Substitutions in a minibinder against probable chorismate pyruvate-lyase

The starting design was a 66-residue minibinder with two helices joined by a loop. Its first helix and the loop made most of the contacts with the target, a probable chorismate pyruvate-lyase. All structures and binding outcomes here were computed, and none was measured.

Target sequence: MPHSMPPAPAPIWLVQSRLSPFPGTAVANWLFDEGSLTRRLTRLSHNAFSVTPLVQEWQTLRNDECAALGLPEQSEGWVREVYLRGHGQAWVFARSVAARSALLEGGLNIDELGSRSLGELLFCDQAFTRQPIEVCRYPRHWLPAAVADNGLWGRRSRFDRGPLSLLVAEIFLPSLWTAIDARPEAC

Starting design: NDNSEEKEKKIKELKEELLKLRLQLIMMMYYSPEAYDDGGNISEEEQEVIREIREVKKELREVEKQ

Modelled complex:
């Protein structure tokens, strides 16, 4: 009788100073860019950027996610997964998580905006504190089947605002690298 | 008291719904190109979530007044 299958390996996240070997200048430029990925993809696609929602639900978070958020193992979090697309091609798989418990202790008041300034409140440097970017070779197991592949680069950022912590992982898909290579005036 | 316990249960449910809606909005806005534009370019989907948040906050205030 076979024993239980071993659990799928969690991603191993590294800060830049621990990353070896160096992934090359072009890859590092995308992995460690602290600017808006959305703006960058919008530019690359010549305003043909879109978002496809995949998952939006409560889940038991992975152990690497709980550790990154300072949560007990098996903590629940709200999860949103999307593709970020250029010209209809899936360029990035993104997984964003936030703990159920993080907001029970303090208010999040982004909904009190009745004006155009919501983006400034959420994304100005004073609104959220960004932890250093971490990167990994993202395990195939955790990718949607349609884009599953070995050795894809992923990056992860933790953002904090008061009691709220968001963890955002972005996995760069092969079609993105093809698009970057095809654009000789990359600007 | 049963009425007090039912009130506390409803408040908890509304606060959890409010939390979910706020997280949903933040995660939507993170990848919204309109989040960075001047001129009030919040998408229709984002506006609906904001409206739902306002409705839940109104209901929460009403239950807390009882």
């Amino acid at each position: 009788m076979p024993h239980s299958m071993p659990p799928a390996p969690a991603p191993i996240w590294l800060v830049q100073s621990r990353l070896s070997p160096f992934p090359g200048t072009a890859v590092a430029n995308w992995l460690f860019d602290e600017g808006s990925l959305t703006r960058r993809l919008t530019r690359l696609s010549h305003n043909a950027f879109s978002v496809t929602p995949l998952v939006q639900e409560w889940q038991t978070l992975r152990n690497d996610e709980c550790a990154a958020l300072g949560l007990p193992e098996q903590s629940e979090g709200w999860v949103r997964e999307v593709y970020l697309r250029g010209h209809g091609q899936a360029w990035v798989f993104a997984r964003s998580v936030a703990a159920r418990s993080a907001l029970l202790e303090g208010g999040l008041n982004i909904d009190e905006l009745g004006s155009r300034s919501l983006g400034e409140l959420l994304f100005c440097d004073q609104a959220f504190t960004r932890q250093p970017i971490e990167v990994c070779r993202y395990p195939r197991h955790w990718l949607p089947a349609a884009v599953a592949d070995n050795g894809l680069w992923g990056r992860r950022s933790r953002f904090d605002r008061g009691p709220l912590s968001l963890l955002v992982a972005e996995i760069f898909l092969p079609s993105l690298w093809t698009a970057i290579d095809a654009r000789p005036e990359a600007c | 008291n049963d009425n007090s316990e039912e009130k506390e249960k409803k408040i908890k449910e509304l606060k959890e719904e409010l939390l979910k809606l706020r997280l949903q909005l933040i995660m939507m806005m993170y990848y919204s190109p309109e989040a960075y534009d001047d001129g009030g370019n919040i998408s229709e989907e984002e506006q609906e979530v904001i409206r739902e948040i306002r409705e839940v906050k109104k209901e929460l205030r009403e239950v807390e007044k009882q």

The binder's Leu23, Met27, Tyr30 and Tyr31 lay against the target's strands, from Trp78 to Val168 and Glu170. In the binder's loop, Pro33 and Tyr36 rested on target Thr38 and Arg39, respectively. Salt bridges joined binder Glu16 to target Arg100, and binder Arg22 and Lys57 to target Asp111.

1. Modeling suggested that, upon D38Q, the binder retained its affinity for the target. This loop position made no steady target contact as either aspartate or glutamine, which probably explains why its charge mattered little. The starting design remained the running best.

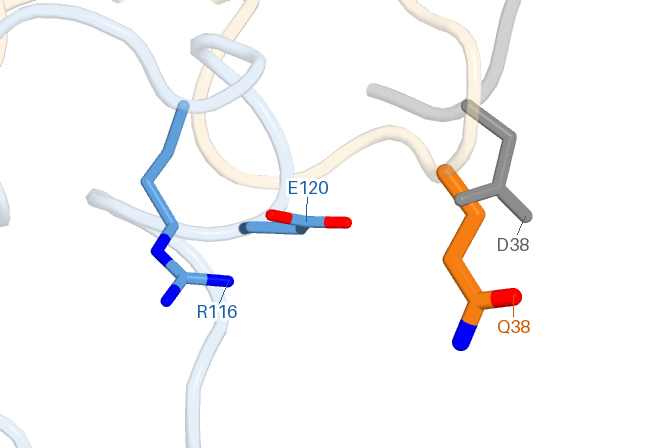
D38Q near target Arg116 and Glu120, with the old side chain in gray, the new one in orange and target residues in blue. Here and below, any dashes link polar atoms that lie close in one sampled model; only those that persist from model to model count as bonds in the text.

2. When introduced together, D37E, G40E and R54E had no clear effect on predicted binding. None of these positions, two in the loop and one in the second helix, touched the target steadily before or after. Elsewhere, binder Ile26 gained contact with target Leu118, and binder Tyr36 lost target Phe123. The substitutions were not kept.

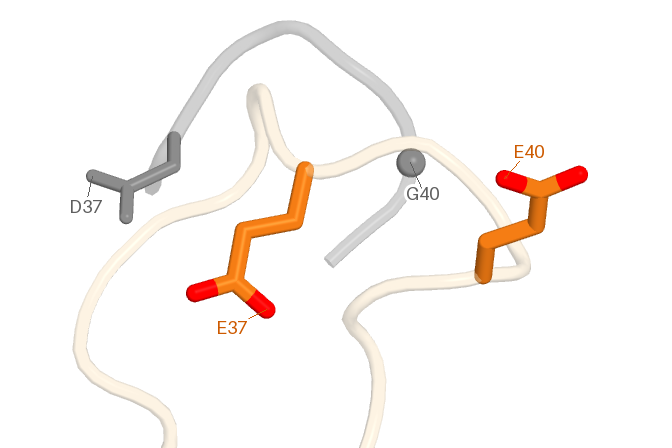
D37E and G40E, with the old binder laid onto the new pose and no target residue close enough to draw.

3. The R22Q/I42F mutant was expected to bind more tightly than the running best. In the first helix, Arg22 gave up its salt bridge to target Asp111, and the glutamine only grazed Ile110. In the loop, Ile42 had touched target Leu118, whereas the phenylalanine lay against Arg116. An aromatic ring can pair well with arginine, but neither substitution was tested alone. Both were carried forward.

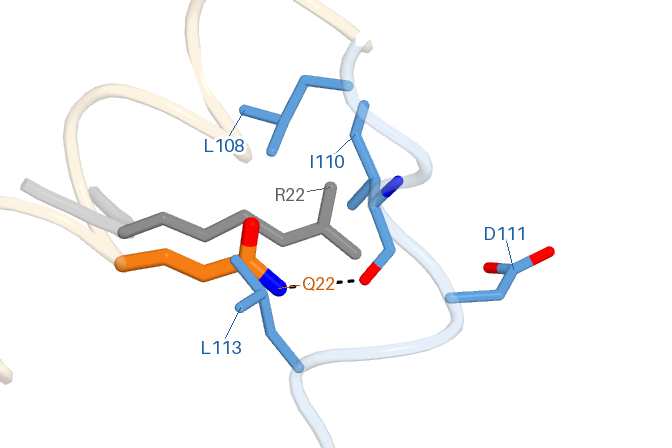
R22Q with target Leu108, Ile110, Asp111 and Leu113.

4. With K20R, predicted binding was preserved. The arginine rested on target Trp78 and kept a positive charge beside the ring, so it plausibly did the same job as the lysine. Contact with target Trp58 was lost, as was that between binder Gln24 and target Gln56. The running best was unchanged.

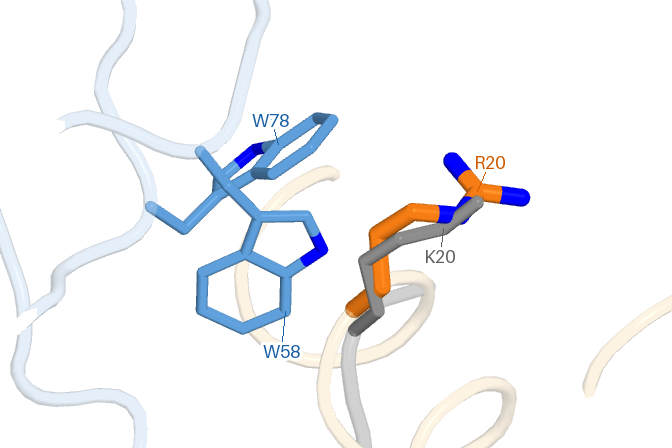
K20R with target Trp58 and Trp78.

5. The binder carrying Y31E and E46A fell far below the running best in predicted binding. Tyr31, at the end of the first helix, had packed against target Val82, Leu84 and Ala94 and hydrogen-bonded to Glu170. The glutamate still touched Val82 and formed a salt bridge with Arg80, but the pose shifted and binder Pro33 left target Thr38 and Phe49. Position 46, in the second helix, had no steady contact either way, making loss of the tyrosine the likelier cause. Neither substitution was kept.

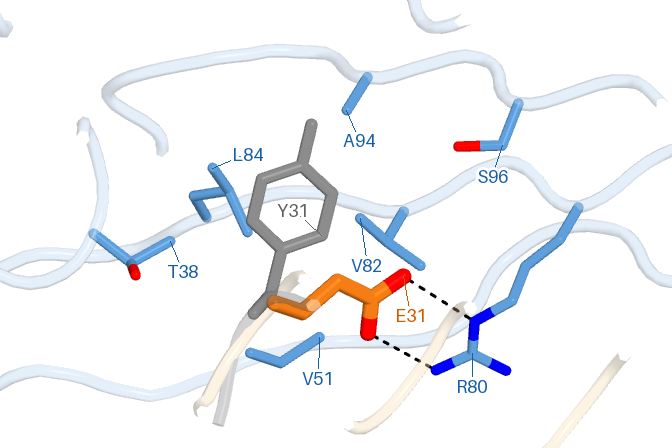
Y31E with target Thr38, Arg80, Val82, Leu84 and Ala94.

6. In the predictions, M28Q appeared to be neutral. Methionine and glutamine both leaned on target Arg80 from the first helix, suggesting that a flexible polar side chain could serve as well as a hydrophobic one here. Met28 was retained.

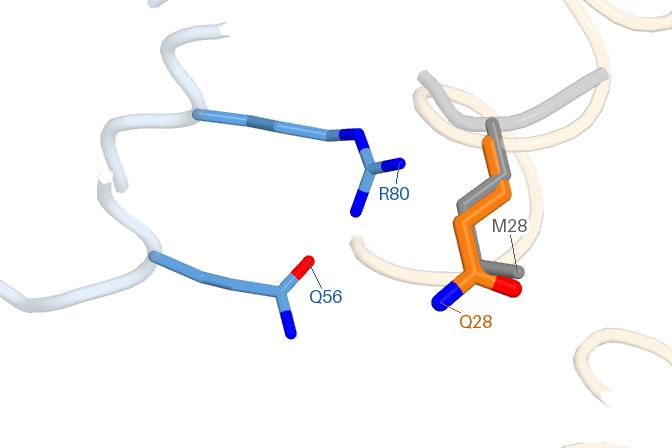
M28Q with target Gln56 and Arg80.

7. Modeling suggested that, upon L19Y, the binder gained affinity. Leu19, in the first helix, had touched only target Leu103. The tyrosine also reached Trp58, Arg100, Ala102 and Leu164, and hydrogen-bonded to the backbone of Ala99. A larger ring with a polar tip apparently suited this site, although binder Leu23 lost its own contact with Leu103. This mutant became the running best.

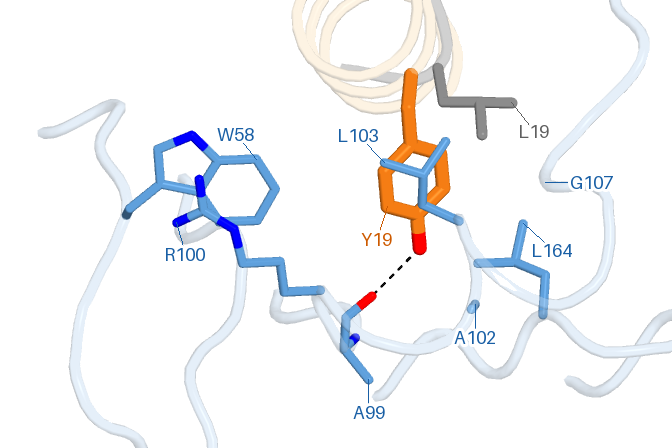
L19Y with target Trp58, Ala99, Arg100, Ala102, Leu103 and Leu164.

8. When introduced together, S32P and P33S severely impaired predicted binding. The pair moved the loop's proline back one place. Pro32 packed against target Thr38, which Ser32 had only brushed, but Ser33 merely grazed Val51 where Pro33 had covered Thr38 and Phe49. Binder Tyr19 also lost target Arg100. The missing Phe49 contact, altered backbone constraints or both may have been responsible. The mutant was discarded.

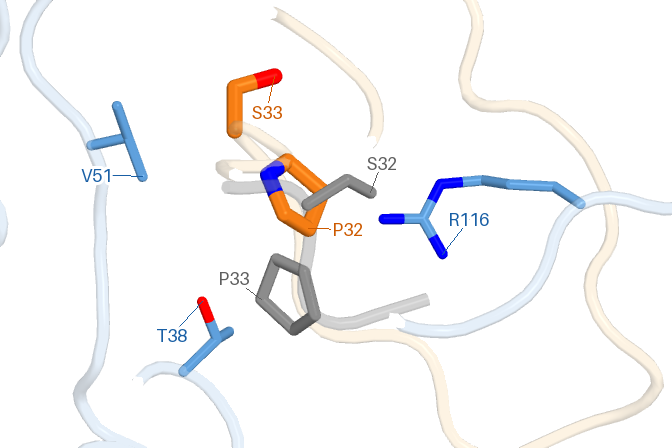
S32P and P33S with target Thr38, Val51 and Arg116, the old binder laid onto the new pose.

9. The K20N/K57P mutant was expected to bind less tightly than the running best. The shorter Asn20 touched target Trp58 instead of Trp78, and Pro57 lost the lysine's salt bridge to Asp111. Binder Tyr19 and Leu23 also lost some packing, despite gains elsewhere. Proline may have disturbed the second helix, but the two effects could not be separated. Neither substitution was kept.

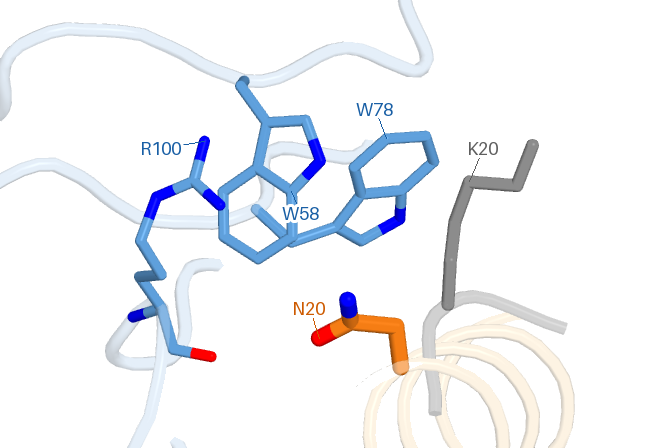
K20N with target Trp58, Trp78 and Arg100.

10. With E16D, I26R and D38N, predicted binding was diminished. Asp16 touched target Leu104 but lacked the longer glutamate's salt bridge to Arg100. Ile26 had packed against target Leu108, whereas the arginine reached Asp125 and Leu166, and the pose shifted. Position 38 still made no steady contact. The first-helix substitutions were therefore the likelier causes, perhaps through the lost bridge or a charge placed among hydrophobic residues. The running best stood.

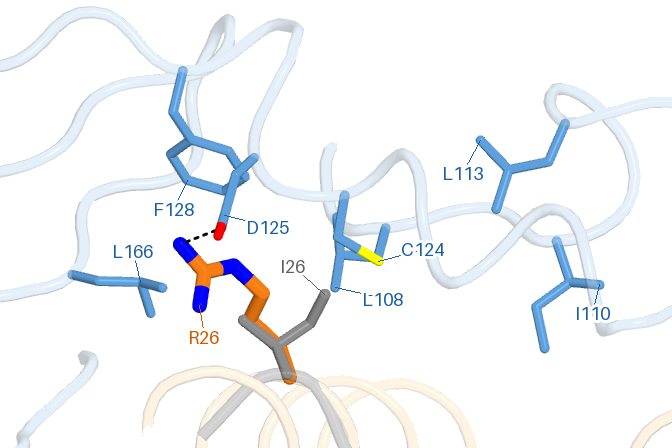
I26R with target Leu108, Asp125, Phe128 and Leu166.

11. The binder carrying L23I, Y31D and V49T did far worse than the running best in predicted binding. Asp31 traded the tyrosine's packing and hydrogen bond for a salt bridge to target Arg80. Ile23 kept target Leu164 and gained Leu103 but lost Trp78 and Ala98, while binder Tyr19 lost its hydrogen bond to target Ala99. Position 49, in the second helix, stayed clear of the target. An acid at position 31 was again suspect, though not isolated. All three substitutions were dropped.

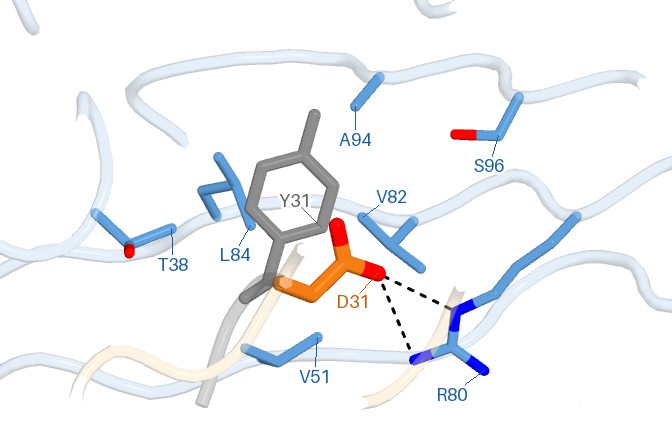
Y31D with target Arg80, Val82, Leu84 and Ala94.

12. In the predictions, Y31E alone appeared to compromise binding severely. The glutamate touched target Val51 and Val82 and paired with Arg80, but lost Leu84, Ala94 and the hydrogen bond to Glu170. A salt bridge seemingly could not replace a ring on this hydrophobic patch, and Glu170 may have repelled the acid. This substitution could by itself account for the loss in mutant 5. Tyr31 was retained.

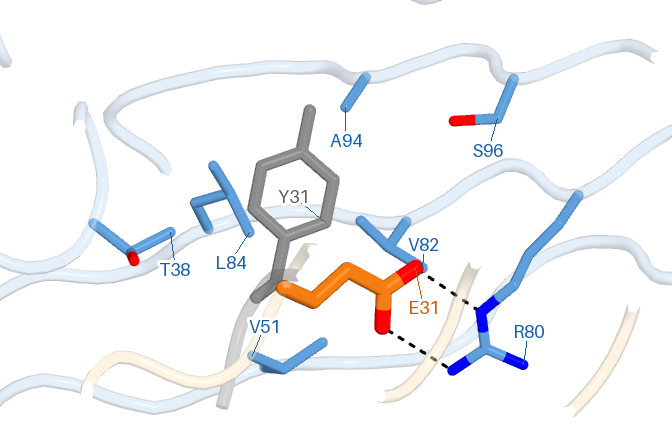
Y31E with target Val51, Arg80, Val82, Leu84 and Ala94.

13. Modeling suggested that, upon K15Q, P33L and Y36G, the binder lost much of its affinity. It took a different pose, with Leu33 on target Phe128 and Phe159 instead of Thr38 and Phe49. Tyr36 had covered target Ser36, Thr38, Arg39, Gly119 and Phe123, whereas the glycine made only a backbone hydrogen bond to Arg39. In the first helix, Gln15 lost just a glancing contact with target Leu103. The loop substitutions probably mattered most, since they removed both rigidity and bulk. None of the three was kept.

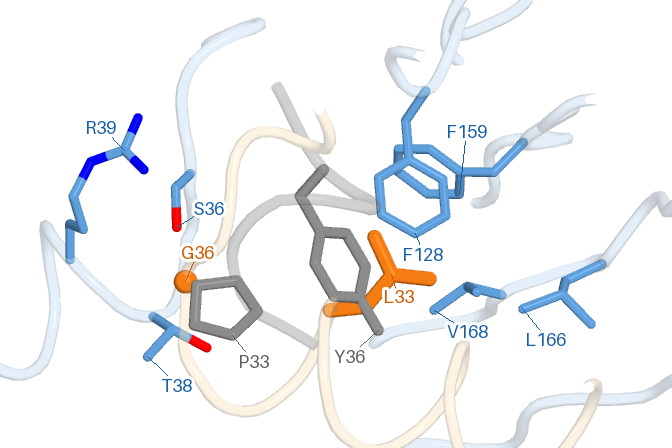
P33L and Y36G with target Thr38, Arg39, Phe128 and Phe159, the old binder laid onto the new pose.

14. When introduced together, K20R, L23V and S32N improved predicted binding. Arg20 spanned target Trp58 and Trp78, where the lysine in the running best had touched only Trp78. The smaller Val23 kept target Ala98 but lost Trp78 and Leu164, and Asn32, like the serine, only brushed Thr38. Binder Met28 regained target Arg80. These contacts did not clearly explain the gain, and K20R alone had been neutral in an earlier background. All three were carried forward.

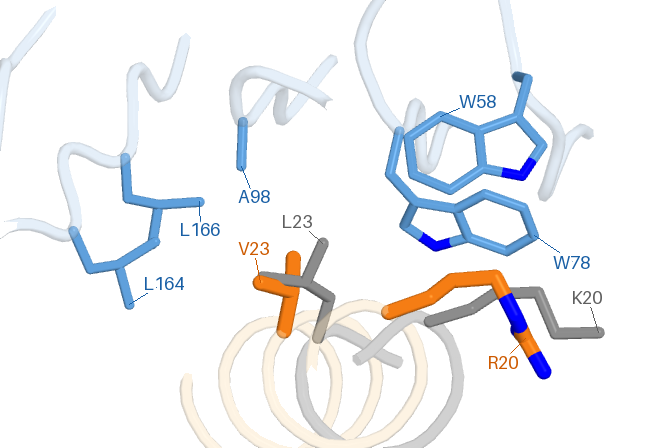
K20R and L23V with target Trp58, Trp78, Ala98 and Leu164.

15. The M27W/M29K mutant was expected to bind far less tightly than the running best. Trp27 kept the methionine's contacts with target Trp78, Arg80, Ser96 and Val97 and added Val79 and Ala98. Lys29 still touched target Leu118, now with a charged side chain. Binder Tyr30 lost its backbone hydrogen bond to target Thr38, and binder Met28 lost Arg80. The bulky ring may have displaced the first helix, or the lysine may have suited its hydrophobic neighbor poorly. Both were dropped.

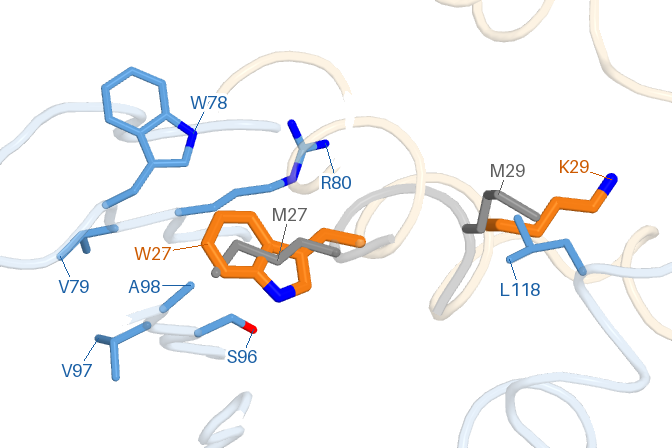
M27W and M29K with target Trp78, Arg80, Ser96, Val97 and Leu118.

Mutant 14 was the best design overall, carrying L19Y, K20R, R22Q, L23V, S32N and I42F. It was predicted to bind far better than the starting design, with a confidently modeled interface.

Final design: NDNSEEKEKKIKELKEELYRLQVQLIMMMYYNPEAYDDGGNFSEEEQEVIREIREVKKELREVEKQ

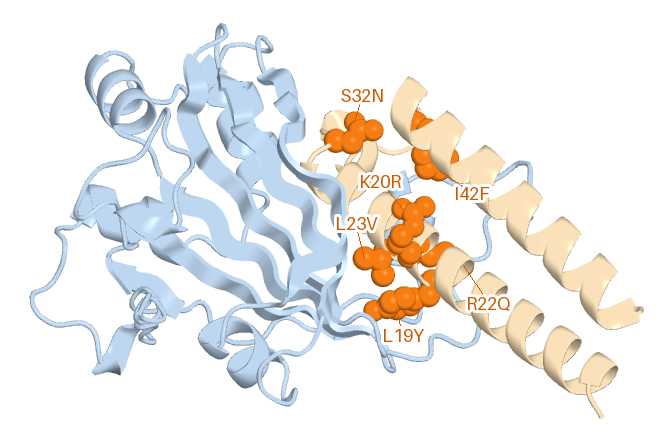
The final complex, with the target in pale blue, the binder in pale orange and side chains that differ from the start as orange spheres.

For this target, the predictions favored a largely hydrophobic helix face with a tyrosine toward each end. The clearest evidence was for binder Tyr19, which packed beside target Arg100 and hydrogen-bonded to the Ala99 backbone, and binder Tyr31, which covered target Val82, Leu84 and Ala94 and bonded to Glu170. Between them, the best design used Val23, Ile26, Met27, Met29 and Tyr30 for packing. Its Arg20 lay on the target's tryptophans, Glu16 paired with target Arg100, and Gln22 hydrogen-bonded to the target's Leu108 backbone. Pro33 and Tyr36 held the binder's loop against the target, while glutamine was tolerated at binder positions 28 and 38.

The predictions argued most clearly against an acid at binder position 31. On the weaker evidence of combined substitutions, they also disfavored a positive charge at 26 or 29, tryptophan at 27, shorter side chains at 16 or 20, proline at 32 or 57, and loss of Pro33 or Tyr36.